# Nanobody design against a maltose/galactoside acetyltransferase domain-containing protein

The target was a maltose/galactoside acetyltransferase domain-containing protein from Actinomycetes, possibly a single domain of it.

Target sequence: MCDDPSVGEQADRLARGEWYLDDDELRERRLECWRRLDSFNGAAADDDAVRSRALASLFGEVGDGALVVPRFQCSYGHNIRLGASAFVNANGFFMDDALITIGADVRIGPGAQLMTALHPVDDHRRRREGWERAAPIVIGENTWLGASVTVGAGVSIGHNAVIGAGSVVLHDIPDHVVAAGSPARVIRRTPAEVEGLQREH

Starting nanobody (the binder), numbered sequentially: QVQLVESGGGLVQPGGSLRLSCVASGFTLSKSWVNWFRQAPGKEREFVAGVIGIVSYTYYADSVKGRFTVSRDDAKNTVYLQMNSLKPEDTGVYYCKRIDFKRLEDLWGQGTQVTVSS

Predicted structure:
């Protein structure tokens, strides 16, 4: 992670998964992310080299052959890890207050929202006071998210899964399934291996 | 009933090593976010090291980087803290904590004493 001018208590709490209160240091980190987003989203349409360098500066990890179609938005950038040959279509919004890990060969349809941020649900007083925390999101390799999928905080989606367009994923999704809905539910299994048309339970 | 139980503490000379264990019952640690803390007498608890289990991402306080390592044994449902090159300032009660996004408060173990004395 480049350009962290100081380590503050609230940034440390956020990074440890604890409840925290937003502060000037965290706001400055998001401002830096916005500057890097400007570089990424502002690159000329045909200037893949500039766009690729901007993406590498923005994300914590960008695997070989991975691609993000502008426009893109995120909270910090440095908590996003994009695997080899992964593809993120236009208008992705990744709130990476905690780690977002995208496996190799993942395909993410346009308008996907990966939301790691949390506010207190039942503690109305702490919510009013501004307490937050964040929980990581993981998407396993070769999974396909249809257009306009929303993934909630702390969700793990397995490998070789398919999430139907418009779904709201609030619970973990196993490997080798098709899931859809709001909230998303498993509809059926997919084969564990496509070659040879094998069936797996 | 969910529990975390730490073990492996003891008395060791400066420069020595210890391995602490954090064993979970009632839930699976392999995907859990687990942090280690320590508390010296008269001091507040301080962060030592952690692991975000689902992605196997480990991170450390500056004071222990290069000396301490977090690891897991999923078959034993255990998170370890390997402590090398121990110093007197590492003395304290060591706690593991599991981050629980569904509860108001996270789950703590009861602690294990580590004493580094020449």
């Amino acid at each position: 992670m480049c350009d962290d001018p100081s380590v503050g208590e609230q940034a440390d709490r956020l990074a440890r998964g604890e409840w925290y209160l937003d502060d000037d240091e965290l706001r400055e980190r998001r401002l830096e992310c916005w500057r890097r987003l400007d570089s990424f989203n502002g690159a000329a349409a045909d200037d893949d080299a500039v766009r690729s360098r901007a993406l590498a500066s923005l994300f914590g990890e960008v695997g070989d052959g991975a691609l993000v179609v502008p426009r893109f938005q995120c909270s910090y950038g440095h908590n996003i890890r994009l695997g080899a040959s992964a593809f993120v279509n236009a208008n992705g919004f990744f709130m990476d207050d905690a780690l977002i890990t995208i496996g190799a060969d993942v395909r993410i349809g346009p308008g996907a929202q990966l939301m790691t941020a949390l506010h207190p649900v039942d503690d109305h007083r702490r919510r009013r006071e501004g307490w937050e925390r964040a929980a990581p999101i993981v998407i396993g390799e070769n999974t396909w998210l249809g257009a306009s999928v929303t993934v909630g905080a702390g969700v793990s989606i397995g490998h070789n899964a398919v999430i139907g367009a418009g779904s709201v994923v609030l619970h973990d999704i196993p490997d080798h399934v098709v899931a859809a809905g709001s909230p998303a539910r498993v509809i059926r299994r997919t084969p564990a291996e496509v070659e040879g048309l094998q069936r797996e339970h | 009933q969910v529990q975390l139980v730490e073990s492996g503490g003891g008395l060791v000379q400066p420069g020595g090593s210890l391995r602490l264990s954090c064993v979970a019952s009632g839930f699976t640690l392999s995907k859990s976010w687990v942090n280690w803390f320590r508390q010296a007498p008269g001091k507040e608890r301080e962060f030592v090291a952690g692991v975000i289990g689902i992605v196997s991402y480990t991170y450390y306080a500056d004071s222990v980087k290069g000396r301490f390592t977090v690891s897991r044994d999923d078959a034993k449902n255990t998170v370890y803290l390997q402590m090398n090159s121990l110093k007197p300032e590492d003395t304290g009660v060591y706690y593991c904590k599991r981050i629980d996004f569904k509860r108001l408060e996270d789950l703590w173990g009861q602690g294990t004493q580590v004493t580094v004395s020449s």

All structures and all effects on binding were computed, not measured.

## 1. I54F + D100Y + D106E

On this prediction, I54F + D100Y + D106E made little difference to binding, and the starting design was retained. In the binder's CDR2, Phe54 still lay against target Val138 but no longer against Ser156. In CDR3, Tyr100 lost the backbone hydrogen bond from position 100 to target Arg133, while Glu106 preserved the salt bridge to that arginine. A new salt bridge between binder Lys31 and target Asp172 may have offset the losses.

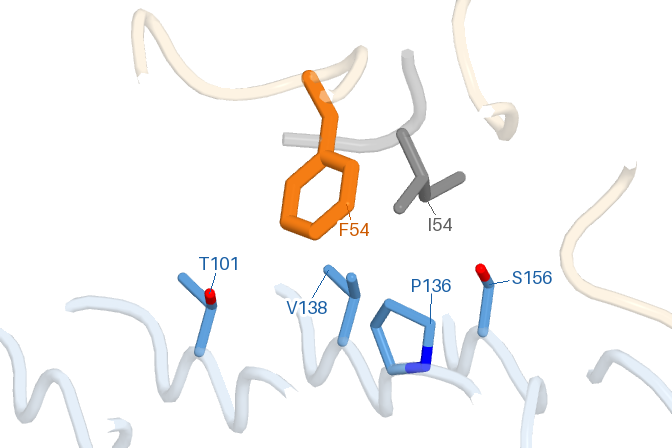
Close-up of I54F, with the old side chain in gray, the new one in orange and target Thr101, Pro136, Val138 and Ser156 in blue. In every panel, a dashed line is a polar contact in that particular model; the discussion ignores those that don't recur across predictions.

## 2. I52W + Y59Q + K97N

For I52W + Y59Q + K97N, predicted affinity fell sharply relative to the starting design, and no reliable binding arrangement emerged. Binder Ile52 and Tyr59 had rested against target Leu99 and Arg16, respectively, and binder Lys97 had paired with target Glu18. Added bulk, a lost aromatic ring or a lost charge could each have been responsible.

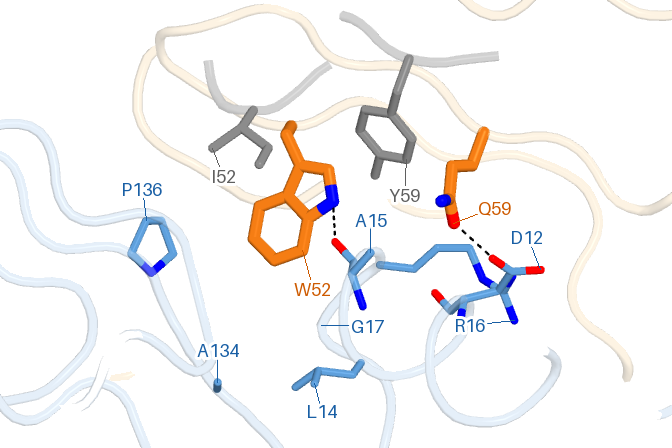
Close-up of I52W + Y59Q with target Ala15, Arg16, Gly17 and Pro136.

## 3. F101G + L104I + D106R

With F101G + L104I + D106R, modelled binding deteriorated greatly, and the binder could not be placed with confidence. Glycine removed the Phe101 ring that had covered target Leu118 and Arg133 through Pro136. Isoleucine reshaped a side chain lying against target Asp123, and binder Arg106 replaced the acidic partner of target Arg133 with a potentially repulsive charge.

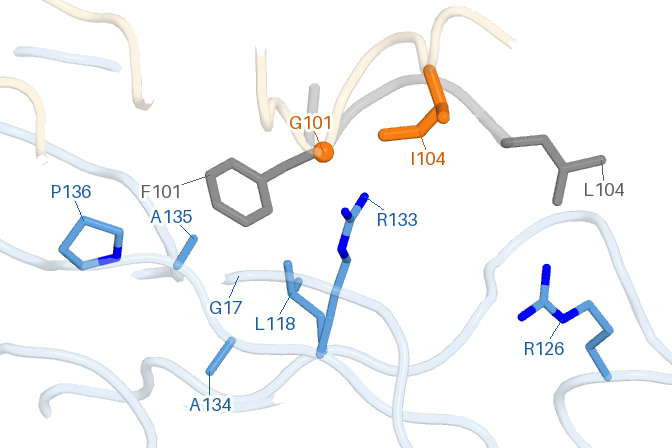
F101G + L104I laid onto the earlier design's pose, with target Leu118, Arg133, Ala135 and Pro136.

## 4. D100E + L104Y + D106S

D100E + L104Y + D106S was predicted to make binding weaker. Binder Glu100 and Ser106 only grazed target Arg133, where the aspartates had made a backbone hydrogen bond and a salt bridge. Binder Tyr104 leaned on target Trp19 but gave up the backbone hydrogen bond to it. The new packing apparently did not repay the lost polar interactions.

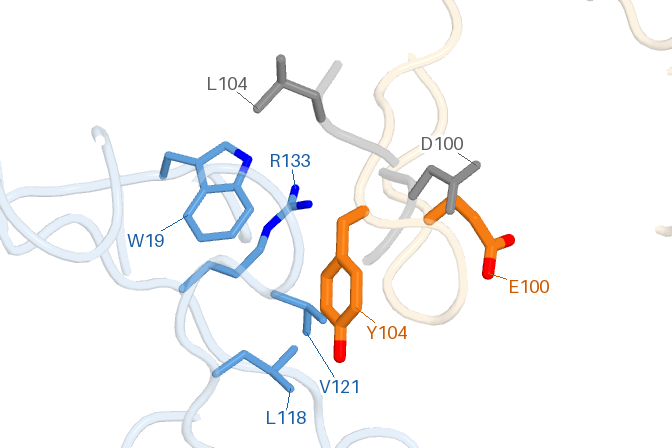
L104Y + D100E with target Trp19, Val121 and Arg133, the old binder laid onto the new pose.

## 5. N35T + L104M

For N35T + L104M, computed affinity dropped steeply, and the complex had no dependable geometry. Asn35, in the binder's CDR1, had hydrogen-bonded to the backbone of target Arg16, which the shorter threonine might not reach. The effect of methionine replacing binder Leu104, beside target Trp19 and Asp123, could not be separated from this.

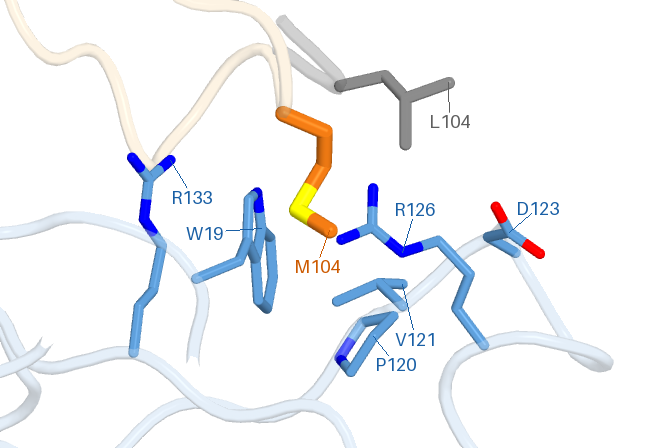
L104M laid onto the earlier design's pose, with target Trp19, Pro120, Val121 and Asp123.

## 6. F101V + L104E

With F101V + L104E, predicted binding improved, and this became the best design so far. Binder Val101 kept contact with target Leu118, Arg133 and Ala135, releasing Ala134 and Pro136. Binder Glu104 lay along the target loop from Pro120 and hydrogen-bonded to the backbone of Val121, Asp122 and Asp123.

A carboxylate can accept hydrogen bonds from backbone amides, which a leucine side chain cannot. This plausibly outweighed the nearby negative charge of target Asp122 and the lost backbone bonds to target Trp19 and Arg133, although neither mutation was tested alone.

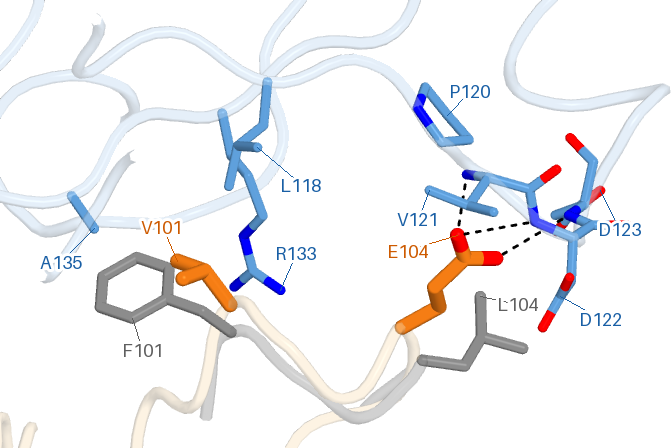
Close-up of L104E + F101V with target Leu118, Pro120 through Asp123, Arg133 and Ala135.

## 7. V34I + K102L

On this prediction, V34I + K102L bound more weakly than design 6. Binder position 34 made no steady target contact with either side chain. Binder Lys102 had only brushed target Leu170 and His171, whereas Leu102 settled against target Leu118. Binder Lys97 came near the like charge of target Arg133, but the contacts did not clearly explain the decline.

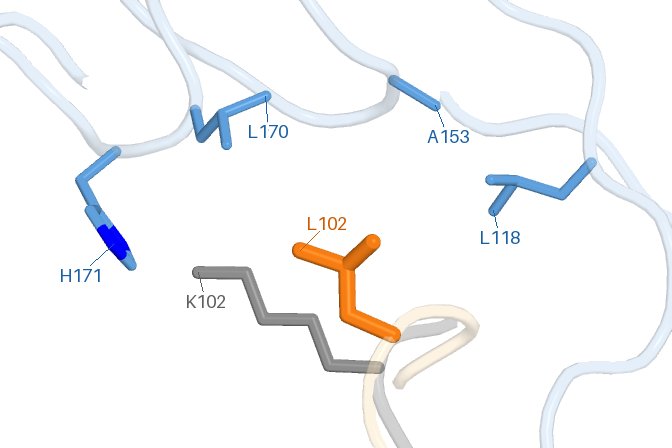
Close-up of K102L with target Leu118, Ala153, Leu170 and His171.

## 8. W33F + V101K

For W33F + V101K, expected affinity fell below that of design 6. The smaller ring of binder Phe33 still met target Arg16, Gly17 and Pro136, but not Ala135. Binder Lys101 reached to target Ala153 and Gly154, hydrogen-bonding to the Ala153 backbone. It left the patch that valine had covered at target Leu118, Arg133 and Ala135, which may have cost more than the new contacts returned.

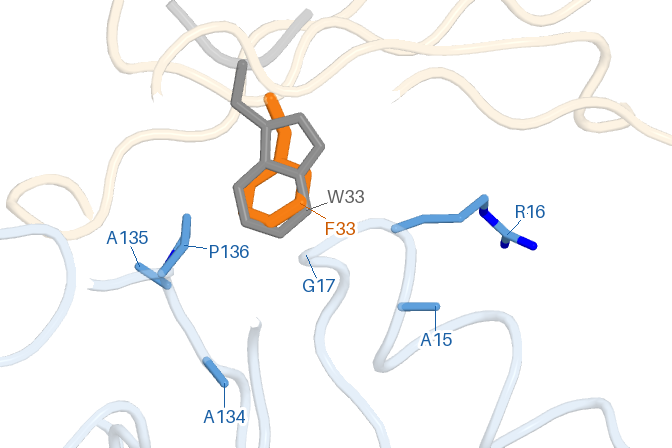
Close-up of W33F with target Arg16, Gly17, Ala135 and Pro136.

## 9. I99T + V101Y + E104L

With I99T + V101Y + E104L, modelled binding deteriorated markedly from design 6. Binder Thr99 loosened the contact with target Gly17, and Tyr101 shifted toward target Pro136 and Gly154. The restored binder Leu104 lay against target Leu118 and Arg133, abandoning the glutamate's hydrogen bonds to the Val121–Asp123 backbone. Their loss was a likely contributor.

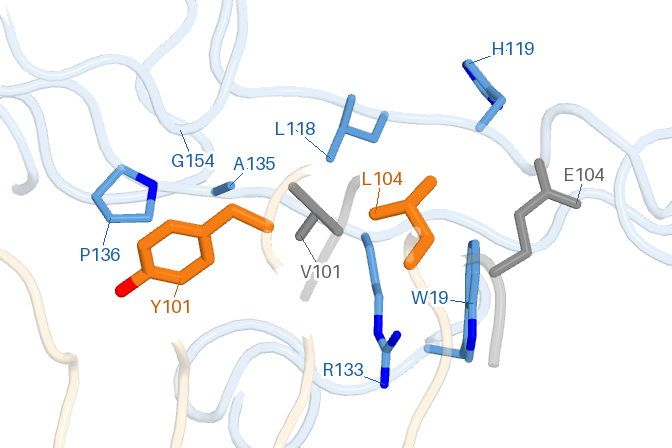
Close-up of E104L + V101Y with target Leu118, Arg133, Ala135, Pro136 and Gly154.

## 10. I99H + K102I

I99H + K102I was predicted to weaken binding relative to design 6. Binder His99 kept contact with target Gly17, extended it to Glu18, and hydrogen-bonded to the Gly17 backbone and Arg133. Binder Ile102 found no steady partner. The contacts did not account for the result, though burying a polar ring can cost more than its hydrogen bonds recover.

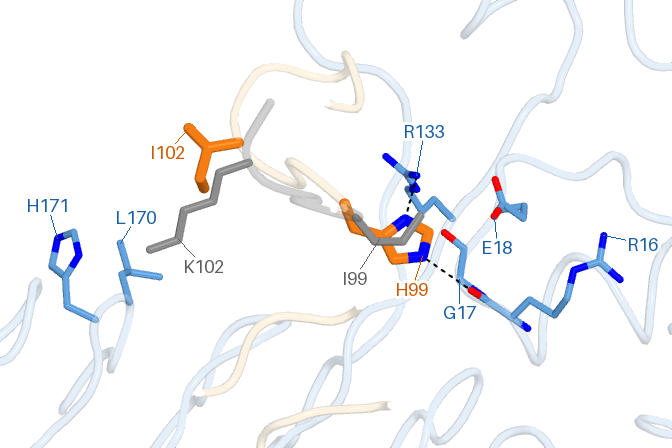
Close-up of I99H + K102I with target Gly17, Glu18, Arg133, Leu170 and His171.

## 11. W33Y + N35D + V55I

For W33Y + N35D + V55I, computed affinity fell far below design 6, with no trustworthy placement of the binder. Binder Trp33 had covered target Arg16, Gly17, Ala135 and Pro136, while Val55 had only skimmed the target near Leu99. Unlike asparagine, binder Asp35 could not donate a side-chain hydrogen bond to the target Arg16 backbone, and it may have been repelled by target Glu18.

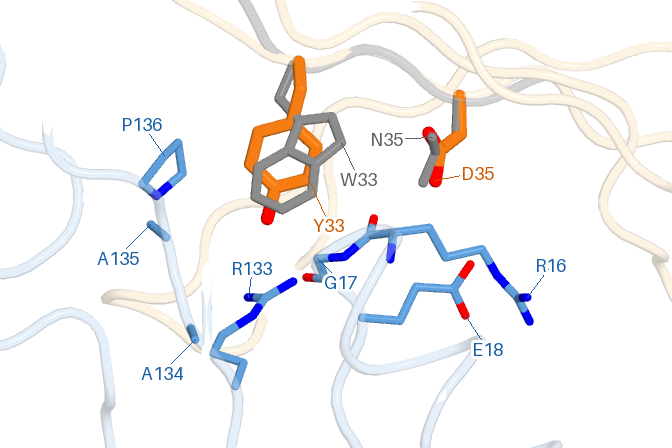
W33Y + N35D laid onto the earlier design's pose, with target Arg16, Gly17, Glu18 and Pro136.

## 12. W33H + E104V + E105I

With W33H + E104V + E105I, predicted binding declined from design 6. Binder His33 traded the broad packing of tryptophan for a hydrogen bond to the target Arg16 backbone. Binder Val104, short and nonpolar, lost the glutamate's hydrogen bonds and scarcely reached target Asp122. Binder position 105 had no steady contact before or after, so the other mutations were the likelier causes.

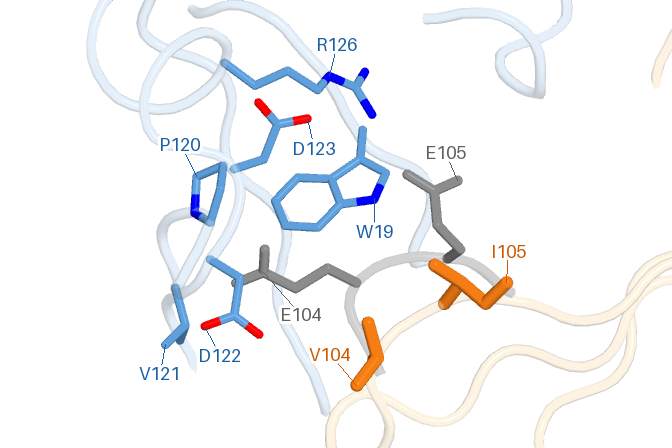
Close-up of E104V + E105I with target Trp19 and Pro120 through Asp123.

## 13. W33Q + K102L

On this prediction, W33Q + K102L made binding weaker than in design 6. Binder Gln33 also hydrogen-bonded to the target Arg16 backbone in place of the ring's packing, and binder Leu102 made no lasting contact. Binder Ile99 and Val101 lost their hold on target Gly17 and Arg133, respectively, suggesting that a large ring at position 33 helped seat its neighbors.

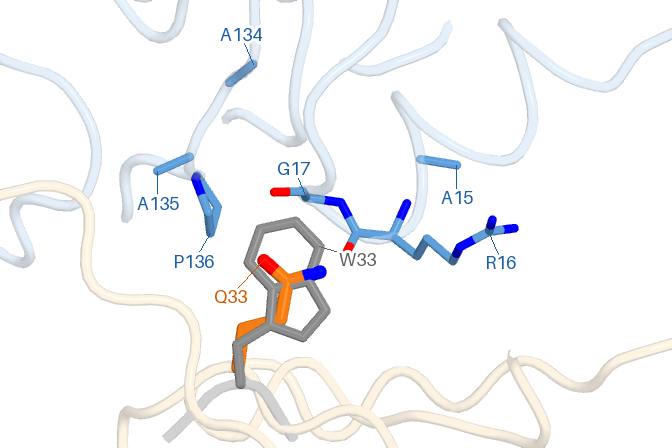
Close-up of W33Q with target Arg16, Gly17, Ala135 and Pro136.

## 14. W33H + D106E

For W33H + D106E, expected affinity fell sharply against design 6. Binder His33 touched target Arg16 and bonded to its backbone, but left Gly17, Ala135 and Pro136. Binder Glu106 lost the salt bridge to target Arg133. The same glutamate had kept that bridge in design 1, so its fit appeared to depend on the surrounding residues.

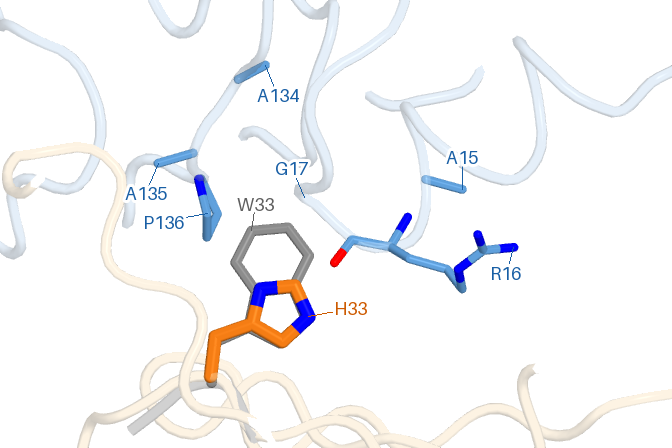
Close-up of W33H with target Arg16, Gly17, Ala135 and Pro136.

## 15. W33F + G53L + K102L

With W33F + G53L + K102L, modelled binding improved on design 6, making this the best design so far. Binder Phe33 retained contact with target Arg16, Gly17 and Pro136, and Leu102 now nestled against target Ala153 and Gly154. Binder Lys31 gained a hydrogen bond to the target Gly154 backbone and a salt bridge with Asp172. Meanwhile, binder Val101 released target Leu118, and Glu104 lost its bond to target Asp123.

Binder Leu53, like the glycine before it, made no steady target contact, but it may have altered the shape of CDR2. W33F and K102L had each appeared in designs predicted to be weaker, so the gain could be credited only to the combination.

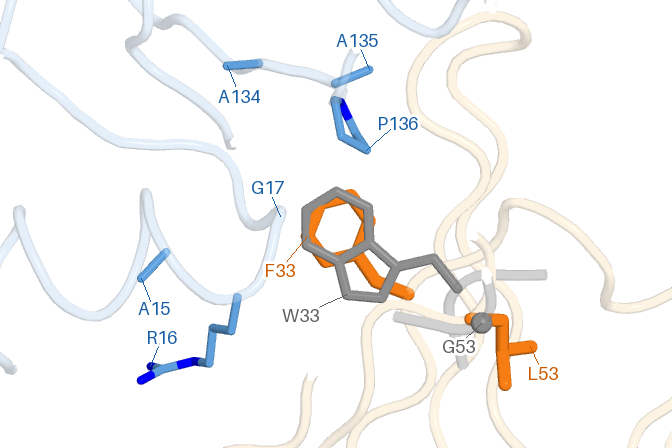
Close-up of W33F + G53L with target Arg16, Gly17, Ala135 and Pro136.

## 16. F33L + I54L + I99L

F33L + I54L + I99L was predicted to bind far more weakly than design 15. Binder Leu54 kept target Val138 and added Ser156, while binder Leu99 preserved contact with target Gly17 and Glu18. Binder Leu33, however, hardly reached target Arg16, Gly17 and Pro136. The missing flat ring was the most plausible cause, since hydrophobicity alone did not maintain that packing.

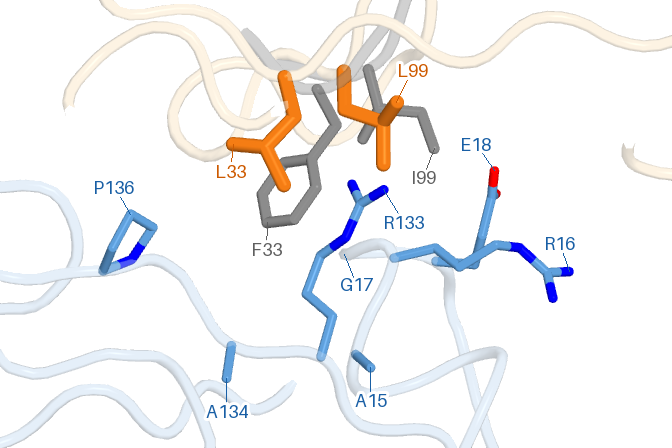
Close-up of I99L + F33L with target Arg16, Gly17, Glu18 and Pro136.

## 17. N35D + D106G

For N35D + D106G, computed affinity dropped far below design 15, and no credible complex formed. Binder Asp35 again lacked the amide that had bonded to the target Arg16 backbone, and Gly106 removed the salt bridge with target Arg133. Either loss might have sufficed.

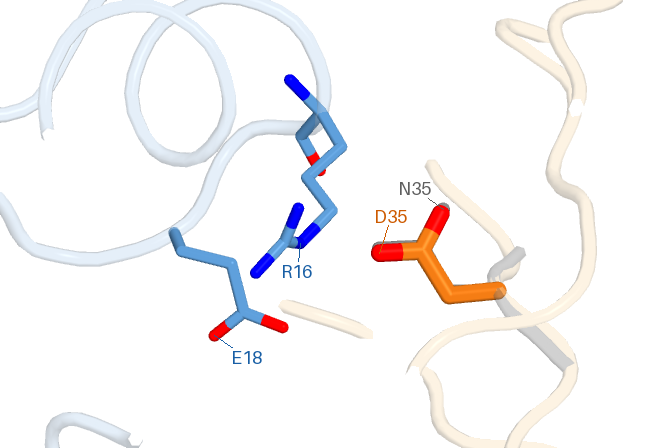
N35D laid onto the earlier design's pose, with target Arg16 and Glu18.

## Final design and what the target favored

Design 15 was the best overall, carrying W33F + G53L + F101V + K102L + L104E. Its interface was modelled with confidence, and its predicted binding was far stronger than that of the starting nanobody.

Final sequence: QVQLVESGGGLVQPGGSLRLSCVASGFTLSKSFVNWFRQAPGKEREFVAGVILIVSYTYYADSVKGRFTVSRDDAKNTVYLQMNSLKPEDTGVYYCKRIDVLREEDLWGQGTQVTVSS

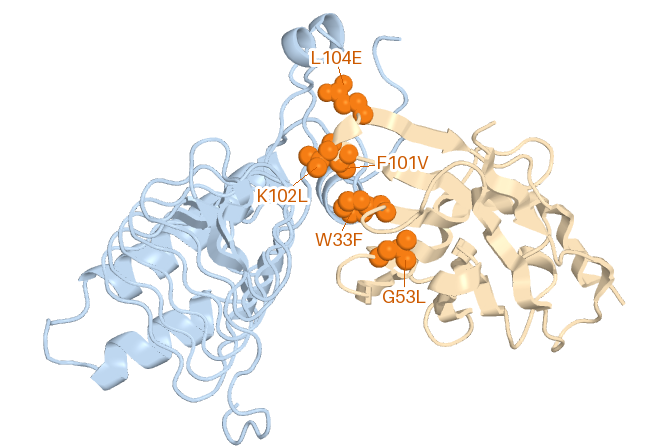
The final complex, with the target in pale blue, the binder in pale orange and side chains that differ from the start as orange spheres.

Every design combined mutations, so preferences at single positions remained inferences. Around target Arg16, Gly17 and Pro136, the predictions favored phenylalanine or tryptophan at binder position 33, an asparagine amide at 35 and isoleucine at 99. Binder Phe47 and Tyr59 also lay against target Arg16, while Ile54 and Tyr57 covered target Val138, Arg81 and Leu99.

In CDR3, the predictions favored valine at 101 against target Arg133 and Ala135, leucine at 102 when it reached target Ala153 and Gly154, and glutamate at 104 facing the backbone around target Val121. Salt bridges joined binder Lys31, Lys97 and Asp106 to target Asp172, Glu18 and Arg133, respectively.

The predictions argued against replacing Asn35, putting a polar or nonaromatic side chain at 33, returning a nonpolar residue to 104, or removing the negative charge at 106. Extra hydrogen bonds were not enough in designs that gave up packing at positions 33 or 101.